Q: The target is an antibiotic biosynthesis monooxygenase from Nannocystis: MVRYTVPPEHAPQVDAAIEQLFAAVRRQQPAGIRYWYGRLADGATYVALLELDEGVDNPLLALPEARQFQAELRRYVAAPPPEPVTVLGSYRSA

The starting antibody Fv, numbered sequentially along each chain, is: VH: QVQLQQSGAELVRPGTSVKVSCKASGYTFTNNFMEWIKQRPGQGLEWIGVIYPSLGVINYNEKFRVKATLTADKSSSTAYMQLSSLTSDDSAVYFCARLSSGYWGQGTLVTVSA VL: DIVMTQAAPSVPVTPGESVSISCRSSKSLDPFLGLGDMFWFLQRPGQSPQVLIYRIFTRASGVPDRFSGSGSGTAFTLRISRVEAEDVGVYYCMQGEDLRRTFGSGTRLEIK

Predicted complex (target, then binder):
């Protein structure tokens, strides 16, 4: 899990960069991941979750667009450390 | 259990090519990085390059861009590294590895001798 | 490329004492998606390297807690407390910020 806050005046640029990242993810269709990215109601705090299937290396590291996103994000916030998450439950309708 | 089993030692002549194999088991080969590392006798580690088979991504250390060619056979879960135009500087142990996960093959000794 | 510098080619140590091994990068390391970006490996004589630490401070499975990693930015340290004879070997740092990996030159741990 990653959580960070940007200066509010830069939120539109971060939103656009996230949208471009997810356009690339949908186009490349990397296997073995579930990926979610959101912005909280304060308009400036972002939360992201990446789940990897067991034994899968993070395929986002192979995408140029993911490196481009990280470079853009660095303009507004220091690279936040990820927090590991223990999954206690999950559900998705078929 | 994750295992990386490399092909055996090679004794080859200068100017020829050699192909080292690395057979992976115990994980999903196509959805993981496979990296190659050179170590000359008594020397440190040099990163050669990486392949991610399912995405077709290959990236080389510029020093090895002409020397090394990385490929993968997804059906056999085997990665390959071909070294071309061999010289005595290419004599080394070569490892395949999943560096982020800490799994290393046993190494393949390549000896280039006239 | 990012140059990883291990200034000490060897470090002597008395068994039971502590030692620190330093590694410095030529530029600040910023992890992609906040993942750790520094690894430590041990290569014992005649063996393949084994991972000790990944993501700066996370010990690999089966690595004793007397091994610990620290650092940020350009400066990183591997600390080994209560050194044992089995700890002899060459310690390498490696940057993992992007697809291009670079290793430090190695620091040999020697028992006095």
């Amino acid at each position: 899990m990653v959580r960070y806050t940007v200066p509010p005046e830069h939120a539109p640029q971060v939103d656009a960069a996230i949208e471009q990242l997810f356009a690339a993810v949908r186009r490349q269709q990397p296997a073995g991941i579930r990926y979610w990215y959101g912005r909280l109601a304060d308009g400036a705090t972002y939360v992201a979750l990446l789940e990897l299937d067991e034994g899968v290396d993070n395929p986002l590291l192979a995408l140029p667009e993911a490196r481009q996103f990280q470079a853009e994000l660095r303009r507004y916030v220091a690279a936040p450390p990820p927090e590991p998450v223990t999954v206690l439950g999950s559900y998705r309708s078929a | 259990q994750v295992q990386l089993q490399q092909s055996g030692a090679e004794l080859v002549r200068p100017g020829t090519s050699v192909k080292v194999s690395c057979k992976a088991s115990g994980y999903t080969f196509t959805n993981n990085f496979m990296e190659w590392i050179k170590q000359r006798p008594g020397q440190g580690l040099e990163w050669i390059g990486v392949i991610y088979p399912s995405l077709g991504v290959i990236n080389y250390n510029e020093k090895f861009r002409v020397k090394a060619t990385l490929t993968a056979d997804k059906s056999s879960s085997t990665a390959y590294m071909q070294l071309s135009s061999l010289t005595s500087d290419d004599s080394a142990v070569y490892f395949c590895a999943r560096l982020s996960s800490g799994y290393w093959g046993q190494g393949t000794l390549v000896t280039v001798s006239a | 490329d990012i140059v990883m510098t291990q200034a000490a080619p060897s470090v002597p140590v008395t068994p039971g004492e502590s030692v620190s091994i330093s590694c410095r990068s030529s530029k600040s390391l910023d992890p992609f998606l906040g993942l750790g970006d520094m690894f430590w490996f041990l290569q014992r004589p005649g063996q393949s390297p084994q991972v000790l630490i990944y993501r700066i401070f996370t010990r690999a499975s089966g690595v004793p807690d007397r091994f610990s990693g620290s650092g940020s930015g350009t400066a990183f340290t591997l600390r080994i407390s209560r050194v044992e004879a089995e700890d002899v070997g060459v310690y390498y740092c490696m940057q993992g910020e992007d697809l291009r990996r670079t290793f430090g030159s190695g620091t040999r741990l020697e028992i006095k």

Where do they meet?

A: Heavy-chain loops contact target Gly55 to Ala62, centring on Asp57, while light-chain loops reach target Gln70, Arg74 and Ala79. All structures and outcomes here are computed, so effects on binding are predictions.

Q: The first design combines heavy-chain p.Leu55Phe and p.Arg98Pro with light-chain p.Pro31Leu. The old residues respectively graze target Pro59, hydrogen-bond to Gly55's backbone and contact Ala79. What happens?

A: It scores level with the parent sequence, which stays. The phenylalanine covers target Gln28, Pro30, Pro59, Ala62 and Leu63, and the leucine reaches Pro81 and Pro82. Losing the arginine's hydrogen bond may offset that packing.

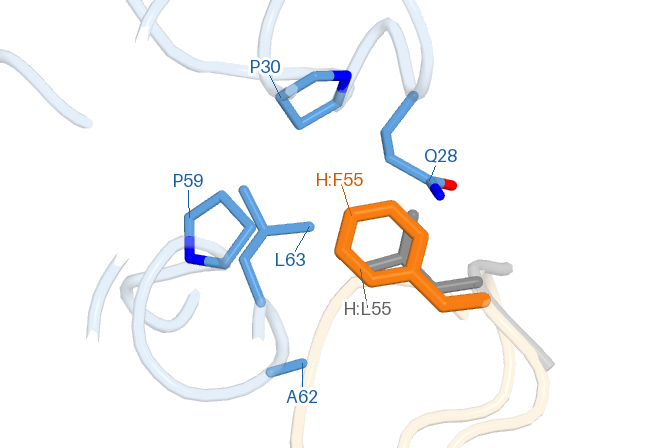
Heavy-chain p.Leu55Phe by target Pro30, Pro59 and Leu63, with the old side chain gray, the new orange and the target blue. Each close-up shows one of several predicted models, with close polar atoms joined by dashes; a bond that most other predictions lack is treated as absent in the text.

Q: What about light-chain p.Gly34Ala and p.Leu99Gln, where glycine skims target Pro82 and leucine skims Leu61, Ala62 and Arg67?

A: The score is essentially unchanged, and neither is kept. Glutamine rests on target Leu61, but alanine finds no lasting partner.

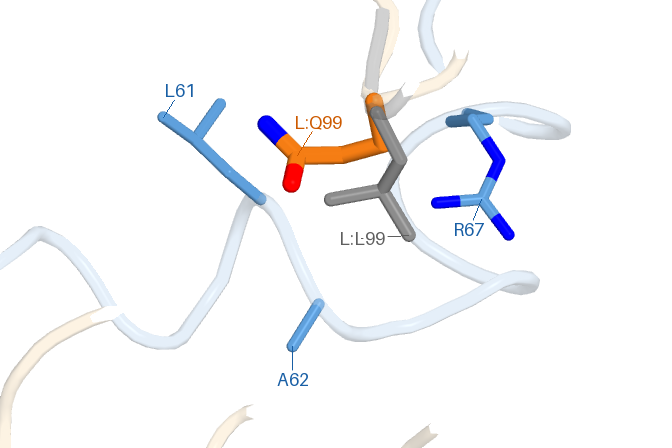
Light-chain p.Leu99Gln by target Leu61, Ala62 and Arg67.

Q: And light-chain p.Gly34Trp with heavy-chain p.Ser101Arg, whose serine only brushes target Asp57?

A: Superior by the score, this becomes the parent sequence. Tryptophan lies against target Tyr35, Leu61 and Ala66, and arginine against Gly55. The ring probably buries hydrophobic surface that glycine cannot, though either change could be responsible.

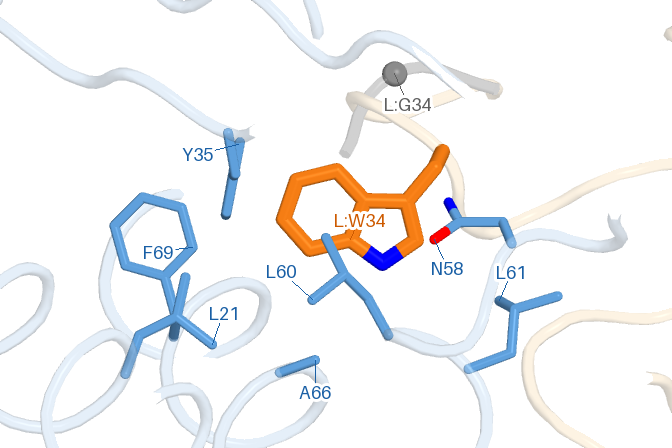
Light-chain p.Gly34Trp by target Tyr35, Leu61 and Ala66, with the old binder overlaid on the new pose.

Q: Heavy-chain Ser100 now hydrogen-bonds to target Asp57, and light-chain Leu99 contacts Leu61. How do p.Ser100Leu and p.Leu99Val fare there?

A: The design is superior by the score, and both carry forward. The new side chains make only glancing contacts, and heavy-chain Arg98 loses its bonds to the target. Heavy-chain Asn31 and Asn32 gain hydrogen bonds to the target backbone, so the loop may sit better.

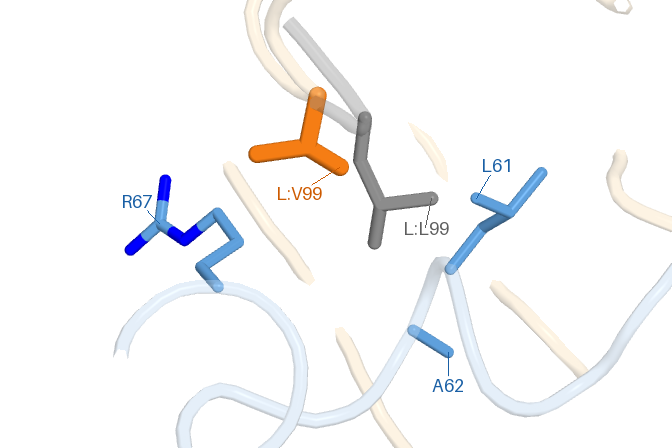
Light-chain p.Leu99Val by target Leu61, Ala62 and Arg67.

Q: Next come heavy-chain p.Gly56Asp and light-chain p.Trp34Gly, p.Phe57Ser and p.Val99Leu. Tryptophan currently contacts target Pro82, valine grazes Leu61 and Arg67, and the other two lack steady partners.

A: This is inferior by the score and is dropped. The restored glycine hardly reaches target Pro82, and the other replacements add little. Losing the ring plausibly contributes.

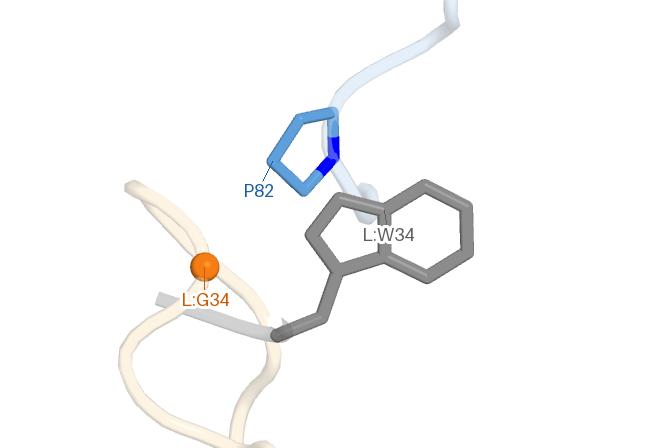
Light-chain p.Trp34Gly by target Pro82, with the old binder overlaid on the new pose.

Q: What of heavy-chain p.Asn31Thr and p.Leu55Met with light-chain p.Leu33Phe? The old residues respectively contact target Val56 and Asp57, Pro30 and Pro59, and Gln70.

A: The score rates it superior, making it the parent sequence. Threonine preserves the backbone-to-backbone hydrogen bond with target Asp57, flexible methionine spans Gln28, Pro59 and Leu63, and phenylalanine reaches Val2. Better hydrophobic fit is a possible shared cause.

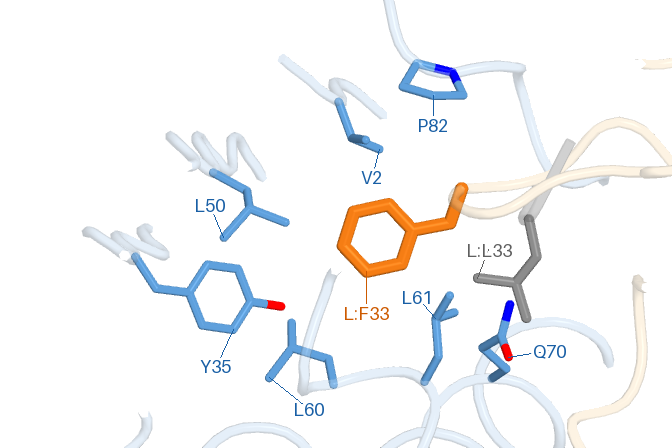
Light-chain p.Leu33Phe by target Val2, Tyr35 and Gln70.

Q: Heavy-chain Tyr52 hydrogen-bonds to target Asp57's backbone and lies on Pro59, while light-chain Val99 meets Arg67. What do p.Tyr52Val and p.Val99Tyr do?

A: They are far inferior by the score and are discarded. The new tyrosine still meets target Arg67, but the valine loses contact, and heavy-chain Thr31 also lets go. Valine probably cannot replace the ring's reach and hydroxyl.

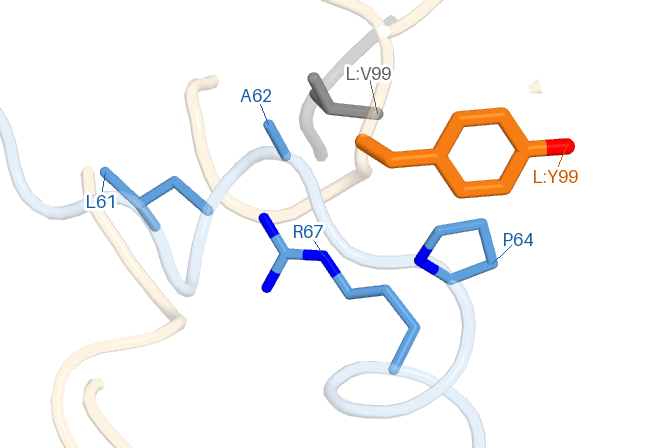
Light-chain p.Val99Tyr by target Leu61 and Arg67.

Q: How about heavy-chain p.Arg101Ser and light-chain p.Trp34Leu? Arginine now bonds to target Val56's backbone and salt-bridges Asp57, and tryptophan rests on Leu61.

A: The result is inferior by the score, so the parent sequence stands. Both replacements merely brush the target, and light-chain Phe32 loses target Gln70 and Arg74. Lost charge pairing and lost bulk may both matter.

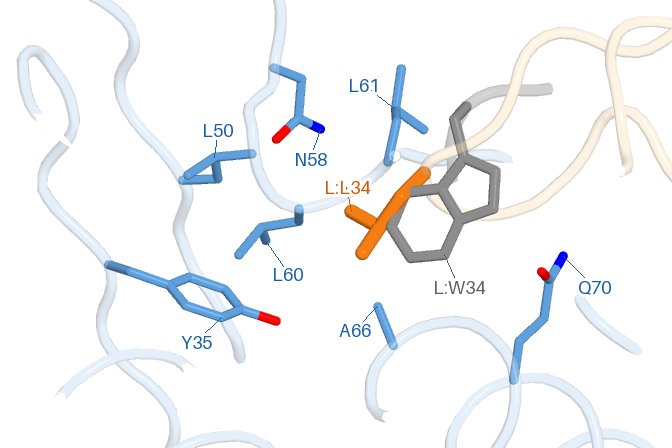
Light-chain p.Trp34Leu by target Leu60, Leu61 and Ala66.

Q: And heavy-chain p.Asn32Ser with light-chain p.Pro31Gln? Asparagine hydrogen-bonds to target Gly55's backbone and contacts Asp57, while proline skims Ala79 to Pro81.

A: They are comparable by the score and are not kept. Both new residues touch only lightly, suggesting the asparagine's bond is dispensable.

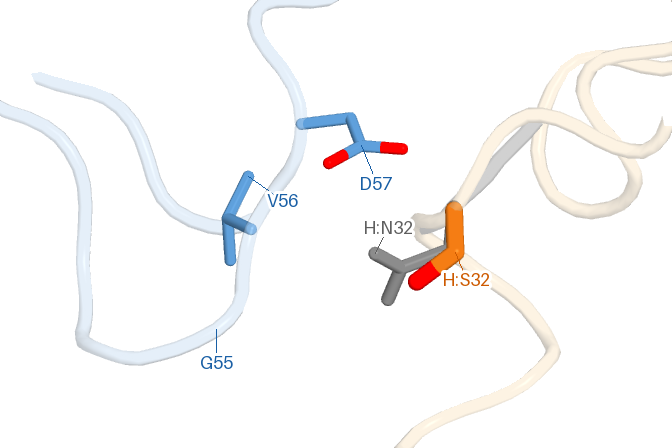
Heavy-chain p.Asn32Ser by target Gly55, Val56 and Asp57.

Q: Heavy-chain Phe33 contacts target Asp57, Leu61 and Ala62, and its backbone hydrogen-bonds to Asp57. What follows from p.Phe33Arg there, with light-chain p.Pro31Ile?

A: The design is far inferior by the score and is dropped. No reliable pose emerges. A charge probably suits that hydrophobic patch poorly, though isoleucine may also interfere.

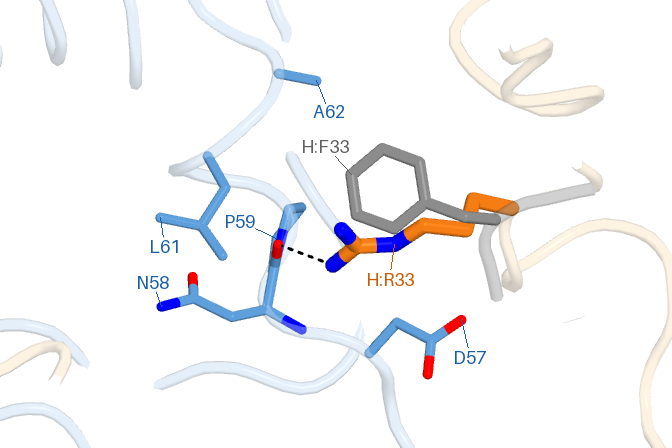
Heavy-chain p.Phe33Arg by target Asp57, Leu61 and Ala62.

Q: What about heavy-chain p.Phe33Asn with p.Val57Arg, whose valine sits on target Ala62?

A: Far inferior by the score, it too is discarded. The model cannot place the antibody confidently, perhaps because two polar side chains replace hydrophobic cover over target Ala62.

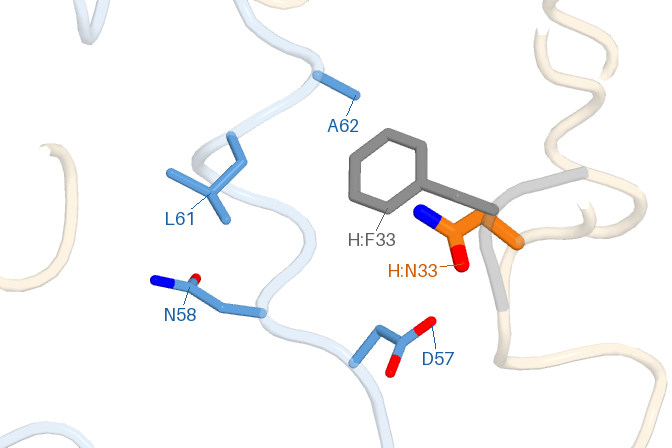
Heavy-chain p.Phe33Asn by target Asp57, Leu61 and Ala62.

Q: Now heavy-chain p.Phe33Leu joins light-chain p.Phe32Leu and p.Phe33Leu. The light-chain rings contact target Gln70, Leu73, Arg74, Ala79 and Pro80, and Val2, respectively.

A: The score finds it inferior, and the parent sequence remains. The heavy-chain leucine keeps target Asp57 and Leu61 but loses Ala62, and the light-chain leucines scarcely touch. Smaller side chains seem to cover too little.

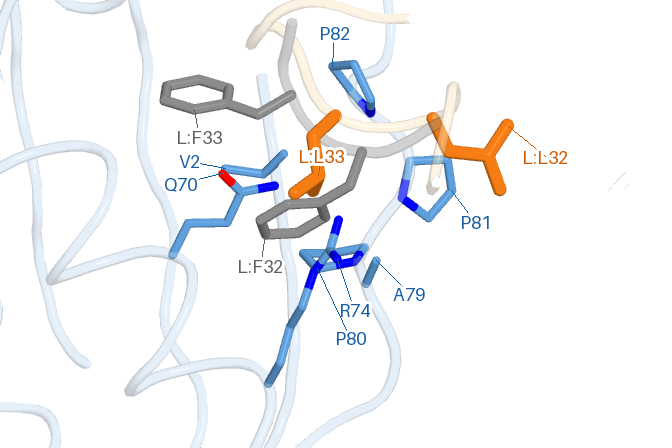
Light-chain p.Phe32Leu and p.Phe33Leu by target Val2, Gln70 and Pro80.

Q: And heavy-chain p.Met55His and p.Leu100Arg with light-chain p.Pro31Ile? Methionine covers target Gln28, Pro59 and Leu63, leucine grazes Asp57, and proline skims Ala79 to Pro81.

A: This is far inferior by the score and goes no further. Without a dependable pose the cause is unclear, though added polarity may disturb packing.

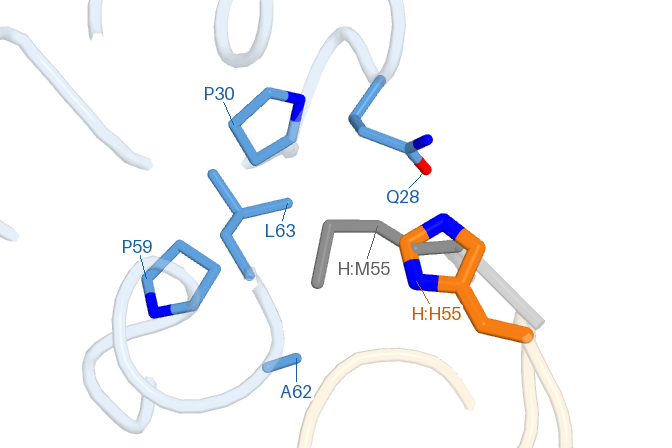
Heavy-chain p.Met55His by target Gln28, Pro59 and Leu63.

Q: What if heavy-chain p.Tyr52Lys and light-chain p.Phe33Met replace the rings on target Asp57 and Pro59, and on Val2?

A: The pair is far inferior by the score and is set aside. No convincing pose forms. Both replacements of heavy-chain Tyr52 fare badly, suggesting it anchors the interface, though neither comes alone.

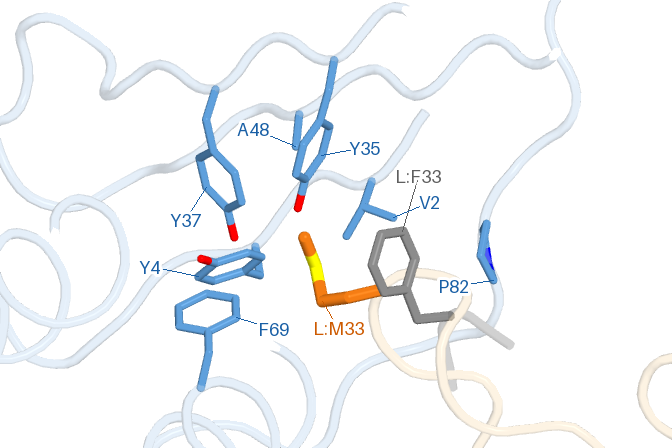
Light-chain p.Phe33Met by target Val2, Tyr35 and Phe69.

Q: Consider heavy-chain p.Thr28Asn with light-chain p.Phe32Tyr, p.Phe33Tyr and p.Asp98Pro. Threonine has no steady partner, the rings contact the target's Gln70 to Pro80 stretch and Val2, and aspartate grazes Arg67.

A: By the score it is superior, and it becomes the parent sequence. Light-chain Tyr32 meets target Pro81 and the proline meets Leu61, while the asparagine and other tyrosine make no lasting contact. Proline may stiffen its loop, but the contacts do not really explain the gain.

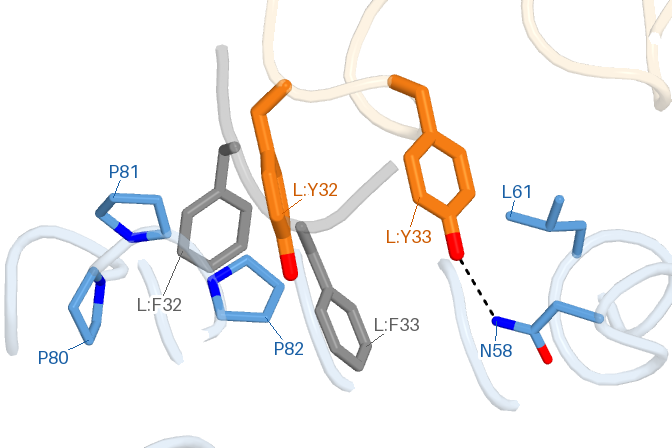
Light-chain p.Phe32Tyr and p.Phe33Tyr by target Leu61 and Pro81, with the old binder overlaid on the new pose.

Q: How do heavy-chain p.Asn32Val and p.Arg101Asn fare with light-chain p.Tyr32Asp and p.Val99Ser? The old residues respectively bond to target Gly55, salt-bridge Asp57, and contact Pro81 and Arg67.

A: They are inferior by the score and are dropped. Valine contacts target Asp57 and serine keeps Arg67, but asparagine and aspartate make only faint contacts. Losing the salt bridge and ring probably contributes.

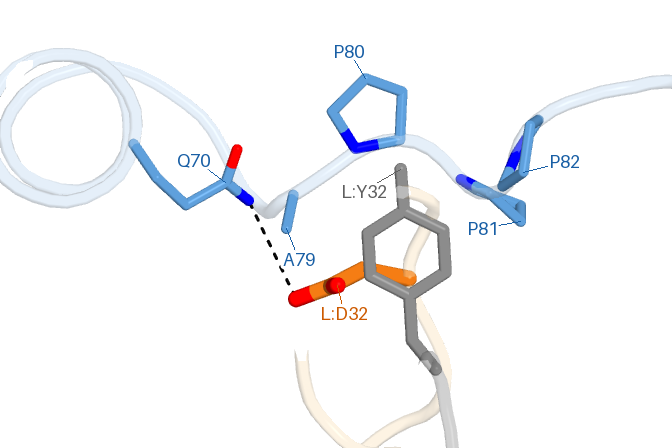
Light-chain p.Tyr32Asp by target Gln70, Pro80 and Pro81.

Q: Which design is best overall?

A: The one that introduces the light-chain tyrosines and proline. It is far superior to the start by the score, with a moderately confident predicted interface: VH: QVQLQQSGAELVRPGTSVKVSCKASGYNFTTNFMEWIKQRPGQGLEWIGVIYPSMGVINYNEKFRVKATLTADKSSSTAYMQLSSLTSDDSAVYFCARLLRGYWGQGTLVTVSA VL: DIVMTQAAPSVPVTPGESVSISCRSSKSLDPYYWLGDMFWFLQRPGQSPQVLIYRIFTRASGVPDRFSGSGSGTAFTLRISRVEAEDVGVYYCMQGEPVRRTFGSGTRLEIK

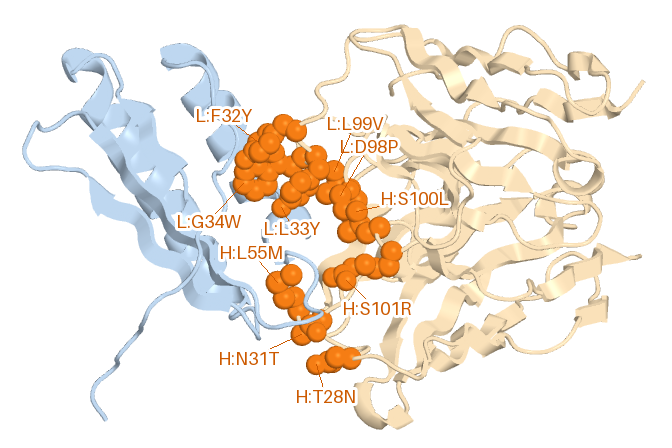
The final complex, target pale blue and binder pale orange, with side chains that differ from the start as orange spheres.

Q: What does this target want from a binder?

A: The predictions favor surrounding target Asp57 with backbone hydrogen bonds from heavy-chain positions 31 and 33, a tyrosine at 52 and a positive charge at 101. For the Pro59 to Leu63 patch they favor hydrophobic cover from heavy-chain Phe33, Met55 and Val57 and light-chain Trp34 and Pro98. Light-chain positions 32 and 33 do best as aromatics, while light-chain Glu97 and compact Val99 meet target Arg67.

They disfavor shrinking those rings, removing heavy-chain Arg101, or putting polar side chains at heavy-chain 33, 55 and 57. Since the changes come in groups, each single-position preference remains an inference.